Student: The target is a bacterial VOC family protein: MRSFHHMGLPTDERQPGEEYVAETKVYVTDPRAHRYKVEYLRYEPDTPVTGPVRDLPHIAYKVDDFETAMAEGKVLLGPFNPTPGLRVVFVEIDGAVVEFMEFERDSDLPWG

The starting nanobody, numbered sequentially along its chain, is: EVQLVESGGGLVQAGGSLRLSCVASGIISLKYLSAWYRQPPGNERDWVATIFKDNEHYADSVKGRFTVSRDNAKNTLYLQMNSLEPEDTATYYCWDGKEDIWGQGTLVTVSS

In silico complex, binder last:
């Protein structure tokens, strides 16, 4: 099943509470702190992330069959672990950037 | 010229091993995001394994049998395939995620 998790929004502006993700050279905010579940992403100029994942908003879903979800679109980035216990992949589906998230256990879910 | 070249495919008996290589040339760097995919005869291309920086991820069907690795000095991606089964028969493709470039593939045939 697919559960909404967050919308990712690239920005040039520093945001309160940013944390750095070295693998993708990006500062990200915790979407749980946003009333509409927005994750702001501020990429460094030399980020290895390119194309739609770098340039466009994305919508993210928690999934329980990661490989099936991954196969529904064209892989743009990943799989990778932005934090221990979480595997993600970005795919292009119908022109949209979609992130699928697999949590190792329910206690790692940001909403509860 | 910018390209990925796979090698190491061939005919092997079930239970056997092969090591595939993918050499990148031109401006392609495999050090951030690269992967192996495979296309069984008459089927769609399936994800096999990804390496992102220092993290390896595997499809469930190959976990524990296949190992992806990278030699950054040689700009080469490897796939070590052990305990091969007939269901592993496919053309194996190397993918570079930064440039979104595919190799031409190398055929692996596993006989029973």
């Amino acid at each position: 099943m697919r559960s909404f998790h967050h919308m990712g929004l690239p920005t040039d502006e520093r945001q309160p509470g940013e944390e750095y993700v070295a693998e993708t050279k990006v500062y990200v905010t915790d979407p749980r702190a946003h009333r509409y579940k927005v994750e702001y992403l501020r990429y460094e100029p030399d980020t290895p992330v390119t194309g739609p994942v770098r340039d466009l908003p994305h919508i993210a879903y928690k999934v329980d069959d990661f490989e099936t979800a991954m196969a529904e679109g064209k892989v743009l980035l990943g799989p990778f672990n932005p934090t221990p216990g979480l595997r993600v992949v970005f795919v292009e589906i119908d022109g949209a950037v979609v992130e699928f998230m697999e949590f190792e256990r329910d206690s790692d879910l940001p909403w509860g | 010229e910018v390209q990925l070249v796979e090698s190491g495919g061939g005919l092997v008996q079930a239970g056997g091993s092969l090591r595939l290589s993918c050499v990148a040339s031109g401006i392609i760097s495999l050090k951030y995001l690269s992967a192996w995919y495979r296309q069984p005869p008459g089927n769609e291309r399936d994800w096999v394994a990804t390496i992102f920086k220092d993290n390896e991820h595997y499809a469930d069907s190959v976990k524990g049998r296949f190992t992806v690795s990278r030699d950054n000095a040689k700009n080469t991606l490897y796939l070590q395939m052990n305990s091969l089964e007939p269901e592993d028969t496919a053309t194996y493709y190397c993918w570079d995620g930064k440039e979104d470039i595919w190799g031409q593939g190398t055929l692996v045939t596993v006989s029973s």

Tutor: Every structure and binding effect we discuss is computed, not measured.

Student: The binder's Phe52, in CDR2, rests against the target's Glu23, Thr24, Leu77 and Phe80. Does Phe52Met do anything to binding?

Tutor: Yes, it is predicted to strengthen it greatly, and this variant becomes the parent. Met52 keeps all those partners but Thr24. Elsewhere, the binder's Tyr32 gains a hydrogen bond to the Glu23 backbone, while its His57 leaves target Arg87. Flexible methionine may fit this largely hydrophobic spot better than a rigid ring.

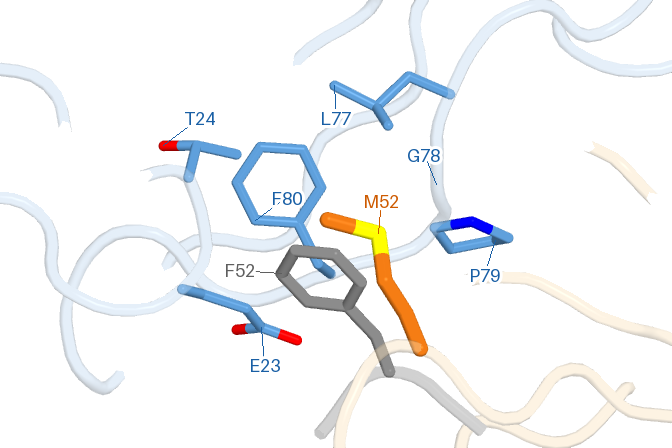
Phe52Met near target Glu23, Leu77 and Phe80, with the old side chain gray, the new one orange and target residues blue. Dashes in these pictures mark polar contacts in a single prediction; the description keeps to bonds found in a majority of the models.

Student: Asn55, in CDR2, hydrogen-bonds to target Glu23. Is my colleague right that Asn55Asp binds more poorly than the parent?

Tutor: No, it is predicted to bind more strongly, so we keep it. Asp55 trades that bond for a nearby like charge, which hardly explains a gain. The benefit may be indirect, as the binder's His57 now hydrogen-bonds to target Asn81 and packs against Arg87.

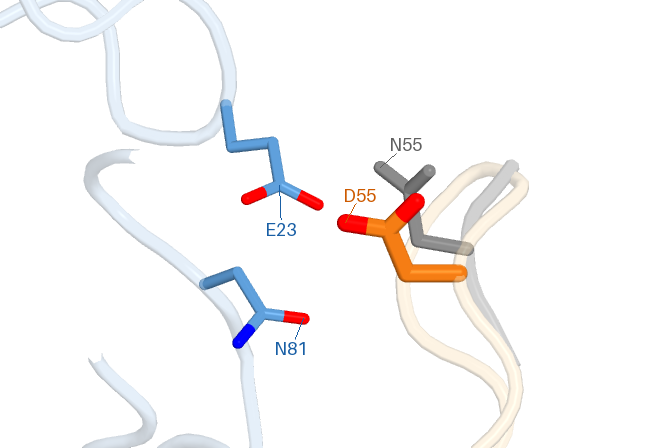
Asn55Asp with target Glu23 and Asn81.

Student: Tyr58, in CDR2, only grazes target Glu67 and Arg87. How does Tyr58Leu affect affinity?

Tutor: It has no discernible effect on predicted affinity, and the parent stays. Leu58 is just as peripheral, which may be why, although the binder's His57 loses its Asn81 and Arg87 contacts.

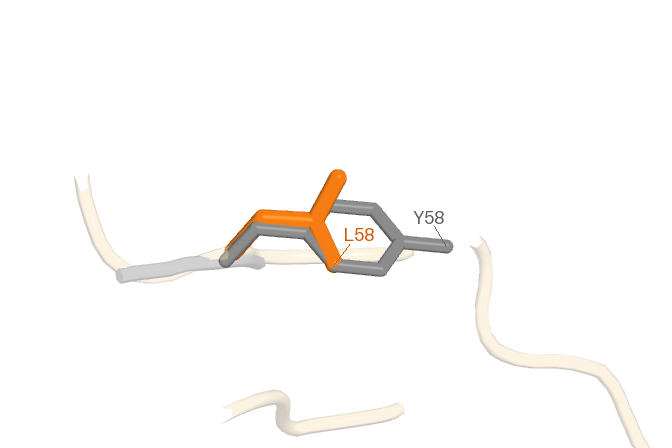
Tyr58Leu, with no target residue close enough to draw.

Student: In CDR1, Tyr32 bonds to the target's Glu23 backbone and touches Pro48 and Leu77, while Leu33 touches Leu77. After Tyr32Ser/Leu33Met, how well does the nanobody bind?

Tutor: Much less well, by prediction. Met33 reaches Leu77 and Gly78, but Ser32 makes no lasting contact. Losing the ring is a plausible cause, though the two replacements aren't separated.

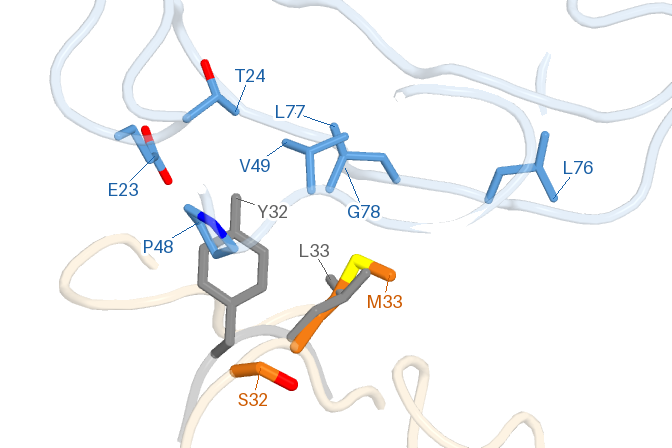
Tyr32Ser/Leu33Met near target Glu23, Pro48, Leu77 and Gly78.

Student: Tyr32 is intact in the parent, and His57 in CDR2 touches target Pro79, Phe80 and Arg87 and bonds to Asn81. Does Tyr32Phe/His57Asn change binding?

Tutor: Yes, modelled binding strengthens, and this is the new parent. Phe32 gives up the hydrogen bond but keeps Pro48 and Leu77. Asn57 loses Phe80, keeps the other contacts and adds a hydrogen bond to the Pro79 backbone. The binder's Leu33 also gains Gly78, and its Asp55 settles against Glu23 and Phe80. The compact amide may suit this loop, but neither replacement can take the credit alone.

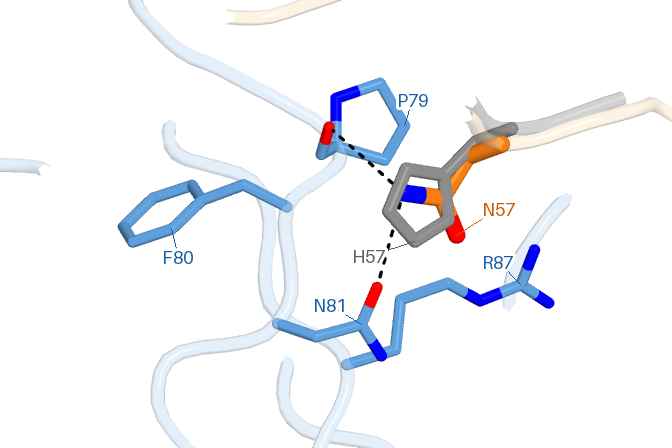
His57Asn with target Pro79, Phe80, Asn81 and Arg87.

Student: Phe32 now lies against target Pro48 and Leu77. My colleague expects Phe32Pro to bind more poorly. Do you agree?

Tutor: Yes, the predicted loss is large. Pro32 touches only Pro48. It seems too short to reach Leu77, and may also constrain the CDR1 backbone.

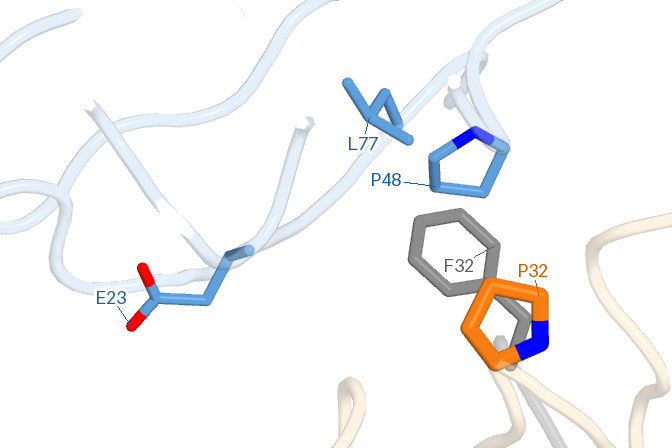
Phe32Pro with target Glu23, Pro48 and Leu77.

Student: Starting from the same Phe32 contacts, how would you evaluate Phe32Leu?

Tutor: Computed affinity decreases. Leu32 also keeps Pro48 and loses Leu77. Hydrophobicity alone appears insufficient, since only the aromatic rings have spanned both.

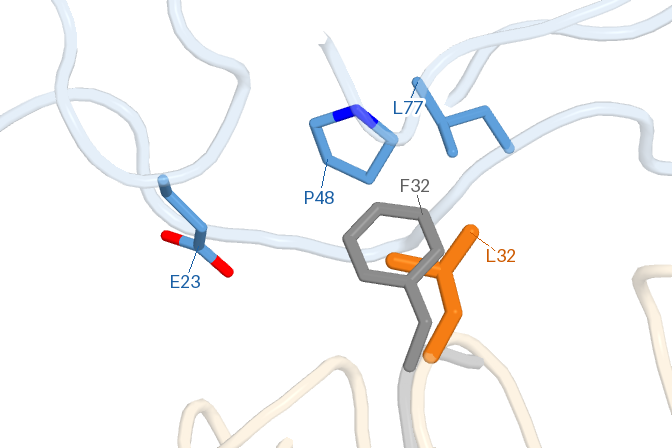
Phe32Leu with target Glu23, Pro48 and Leu77.

Student: Met52 currently nestles against target Leu77 and Phe80. How well does the nanobody bind after Met52Lys?

Tutor: Probably far less well, as the prediction finds no reliable binding arrangement. Lysine is similarly long and flexible, but its charge is likely costly beside these nonpolar residues.

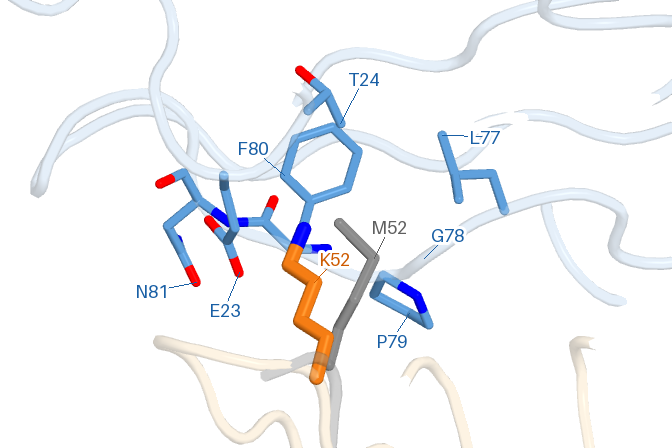
Met52Lys laid onto the parent's pose, near target Glu23, Leu77 and Phe80.

Student: Thr50, in CDR2, sits against target Pro79. Does Thr50Ile make any difference?

Tutor: Yes, it weakens predicted binding sharply. Ile50 keeps Pro79 and adds Met70 and Val75, yet the binder's Asp55 loses its packing on Glu23 and Asn81. The extra bulk may nudge CDR2 out of place, so more contacts at one position need not help.

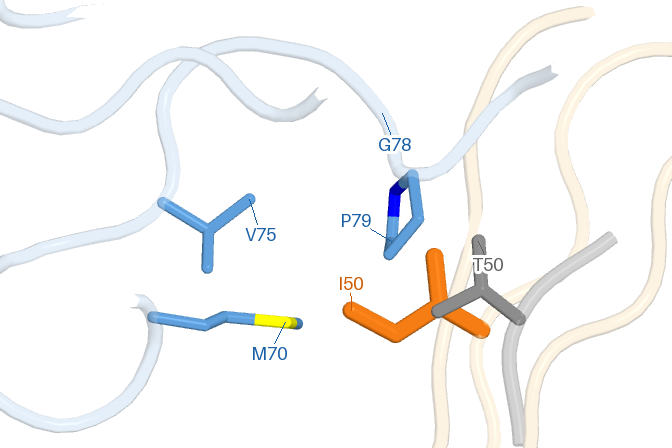
Thr50Ile with target Met70, Val75 and Pro79.

Student: Met52 touches target Leu77 and Phe80, while its neighbor Lys53 just brushes Ala22 and Glu23. Is Met52Leu/Lys53Tyr a poorer binder, as my colleague suspects?

Tutor: Yes, the predictions side with your colleague. Leu52 touches Glu23 and Phe80 but not Leu77, Tyr53 leans on Glu23, and the binder's Asn57 loses its bond to the Pro79 backbone. Those losses may explain it, though either replacement could be responsible.

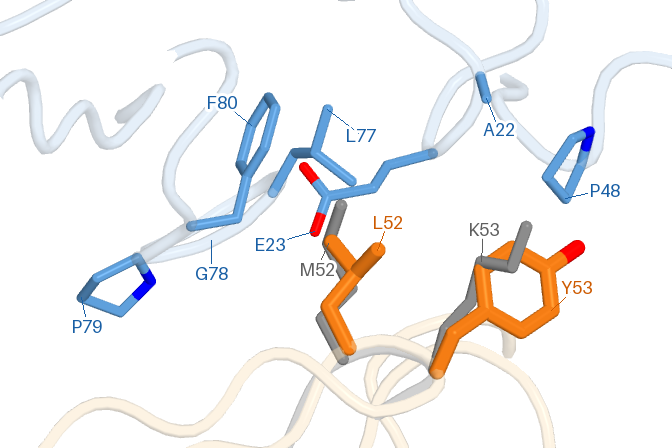
Met52Leu/Lys53Tyr near target Ala22, Glu23, Leu77 and Phe80.

Student: Back at Thr50, against target Pro79, what is the effect of Thr50Phe?

Tutor: Predicted affinity falls steeply, and no dependable pose emerges. Together with isoleucine, this suggests there is little room for anything larger than threonine.

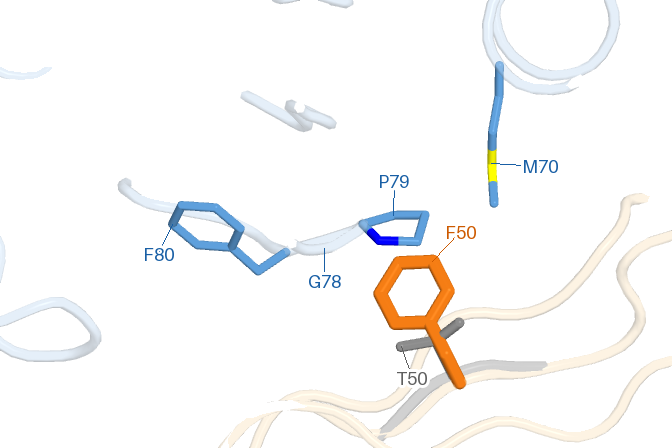
Thr50Phe laid onto the parent's pose, near target Met70, Pro79 and Phe80.

Student: Asp55 touches target Glu23, Phe80 and Asn81, and bonds to the Asn81 backbone, despite sharing Glu23's charge. How does the nanobody fare after Asp55Phe?

Tutor: It is expected to bind much less well, and its placement becomes uncertain. Phenylalanine removes the like charge, but it cannot make that hydrogen bond and may be too bulky.

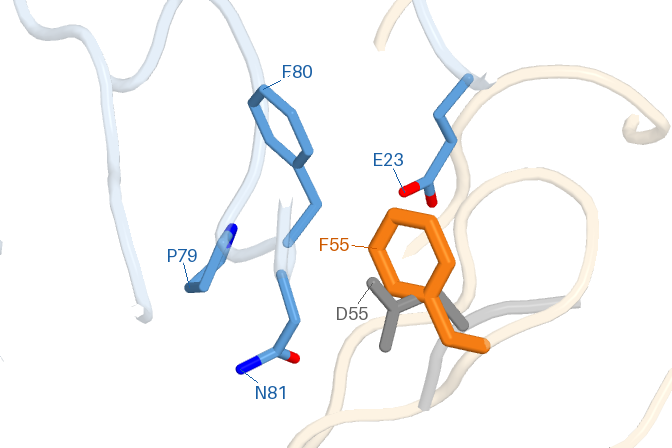
Asp55Phe laid onto the parent's pose, near target Glu23, Phe80 and Asn81.

Student: Does Asp55His, replacing that same partner of Asn81, alter binding?

Tutor: Yes, it greatly weakens modelled binding. The nanobody adopts a different pose, with His55 against target Pro48. A polar ring apparently cannot stand in for aspartate.

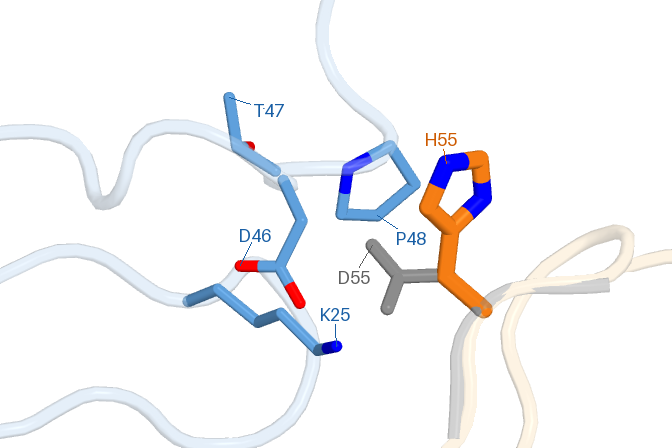
Asp55His with the parent laid onto the new pose, near target Lys25, Asp46 and Pro48.

Student: My colleague thinks Asp55Thr, at that spot between target Glu23 and Asn81, also binds more poorly than the parent. Is that so?

Tutor: Yes, far more poorly in the prediction. The pose again changes, putting Thr55 against target Lys25 and Pro48. Threonine is small, so bulk cannot be the whole explanation. Aspartate's shape and backbone bond may help hold CDR2 in position.

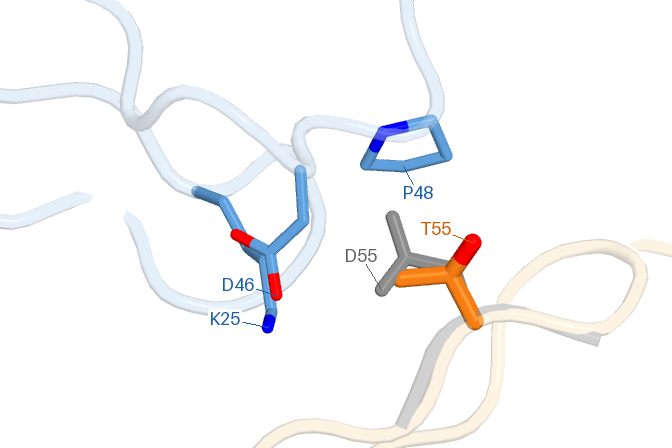
Asp55Thr with the parent laid onto the new pose, near target Lys25, Asp46 and Pro48.

Student: Trp95, in CDR3, covers target Val75. What does Trp95Glu do to affinity?

Tutor: Computed affinity decreases. Glu95 makes no persistent contact, presumably because a shorter, charged side chain offers little to a nonpolar valine.

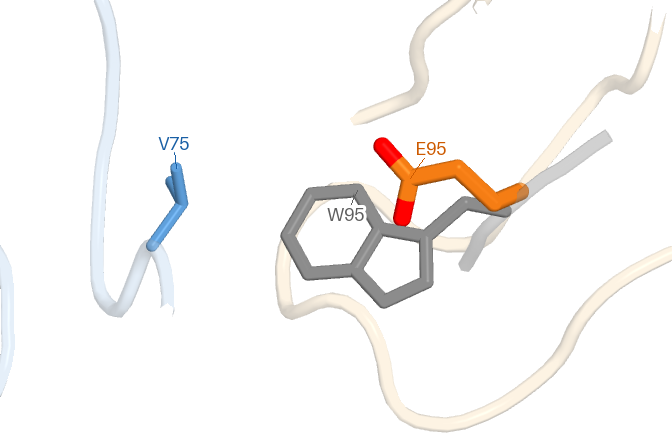
Trp95Glu with target Val75.

Student: In CDR2, Tyr58 skims target Glu67 and Arg87, and Ala59 skims Glu67. How well does Tyr58Lys/Ala59Ile bind?

Tutor: Probably much less well, with no trustworthy pose predicted. Such faint contacts don't explain the loss, and it cannot be assigned to either replacement.

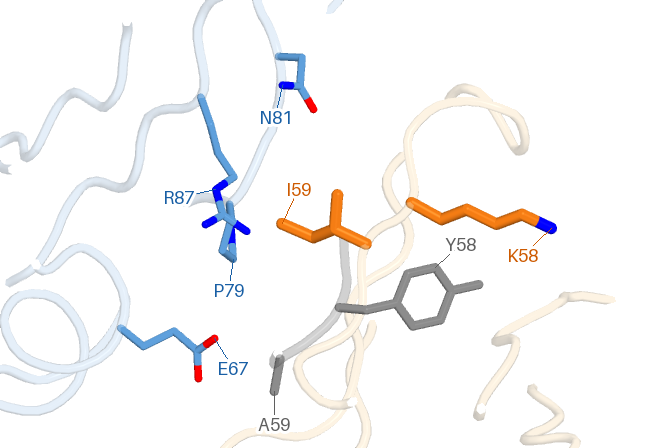
Tyr58Lys/Ala59Ile laid onto the parent's pose, near target Glu67, Pro79, Asn81 and Arg87.

Student: Which design comes out best overall?

Tutor: The one carrying Tyr32Phe/Phe52Met/Asn55Asp/His57Asn. It has a confidently modelled interface and is predicted to bind far better than the start: EVQLVESGGGLVQAGGSLRLSCVASGIISLKFLSAWYRQPPGNERDWVATIMKDDENYADSVKGRFTVSRDNAKNTLYLQMNSLEPEDTATYYCWDGKEDIWGQGTLVTVSS

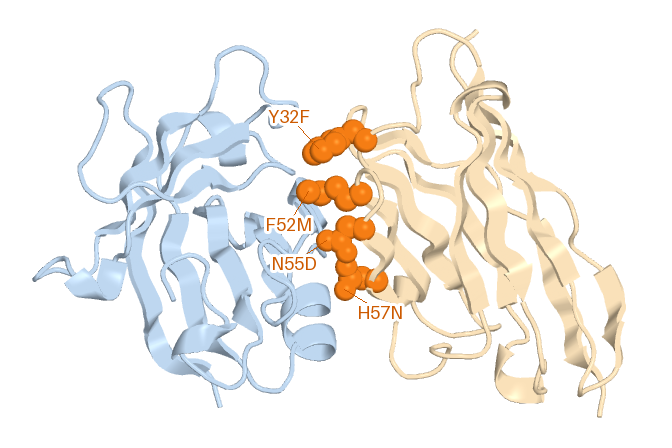
The final complex, with the target pale blue, the binder pale orange and side chains that differ from the start as orange spheres.

Student: So what does this target want from a binder?

Tutor: The predictions favor close nonpolar packing along the target's stretch from Val75 to Phe80. That means an aromatic ring at binder position 32 spanning Pro48 and Leu77, flexible methionine at 52 against Leu77 and Phe80, small threonine at 50 on Pro79, and tryptophan at 95 over Val75. They also favor the short polar Asp55 and Asn57, which hydrogen-bond to the target's Pro79 to Asn81 loop.

The binder's Leu33 on Leu77 and Gly78, framework Trp47 on Glu67, Met70 and Pro79, Asp60's backbone bond to Glu67, and Asp100's salt bridge with Lys74 complete the interface, though none is tested alone. Position 58 tolerates leucine.

The predictions argue against losing the ring at 32, adding bulk at 50, putting charge at 52 or 95, and replacing Asp55 merely because it sits near a like charge.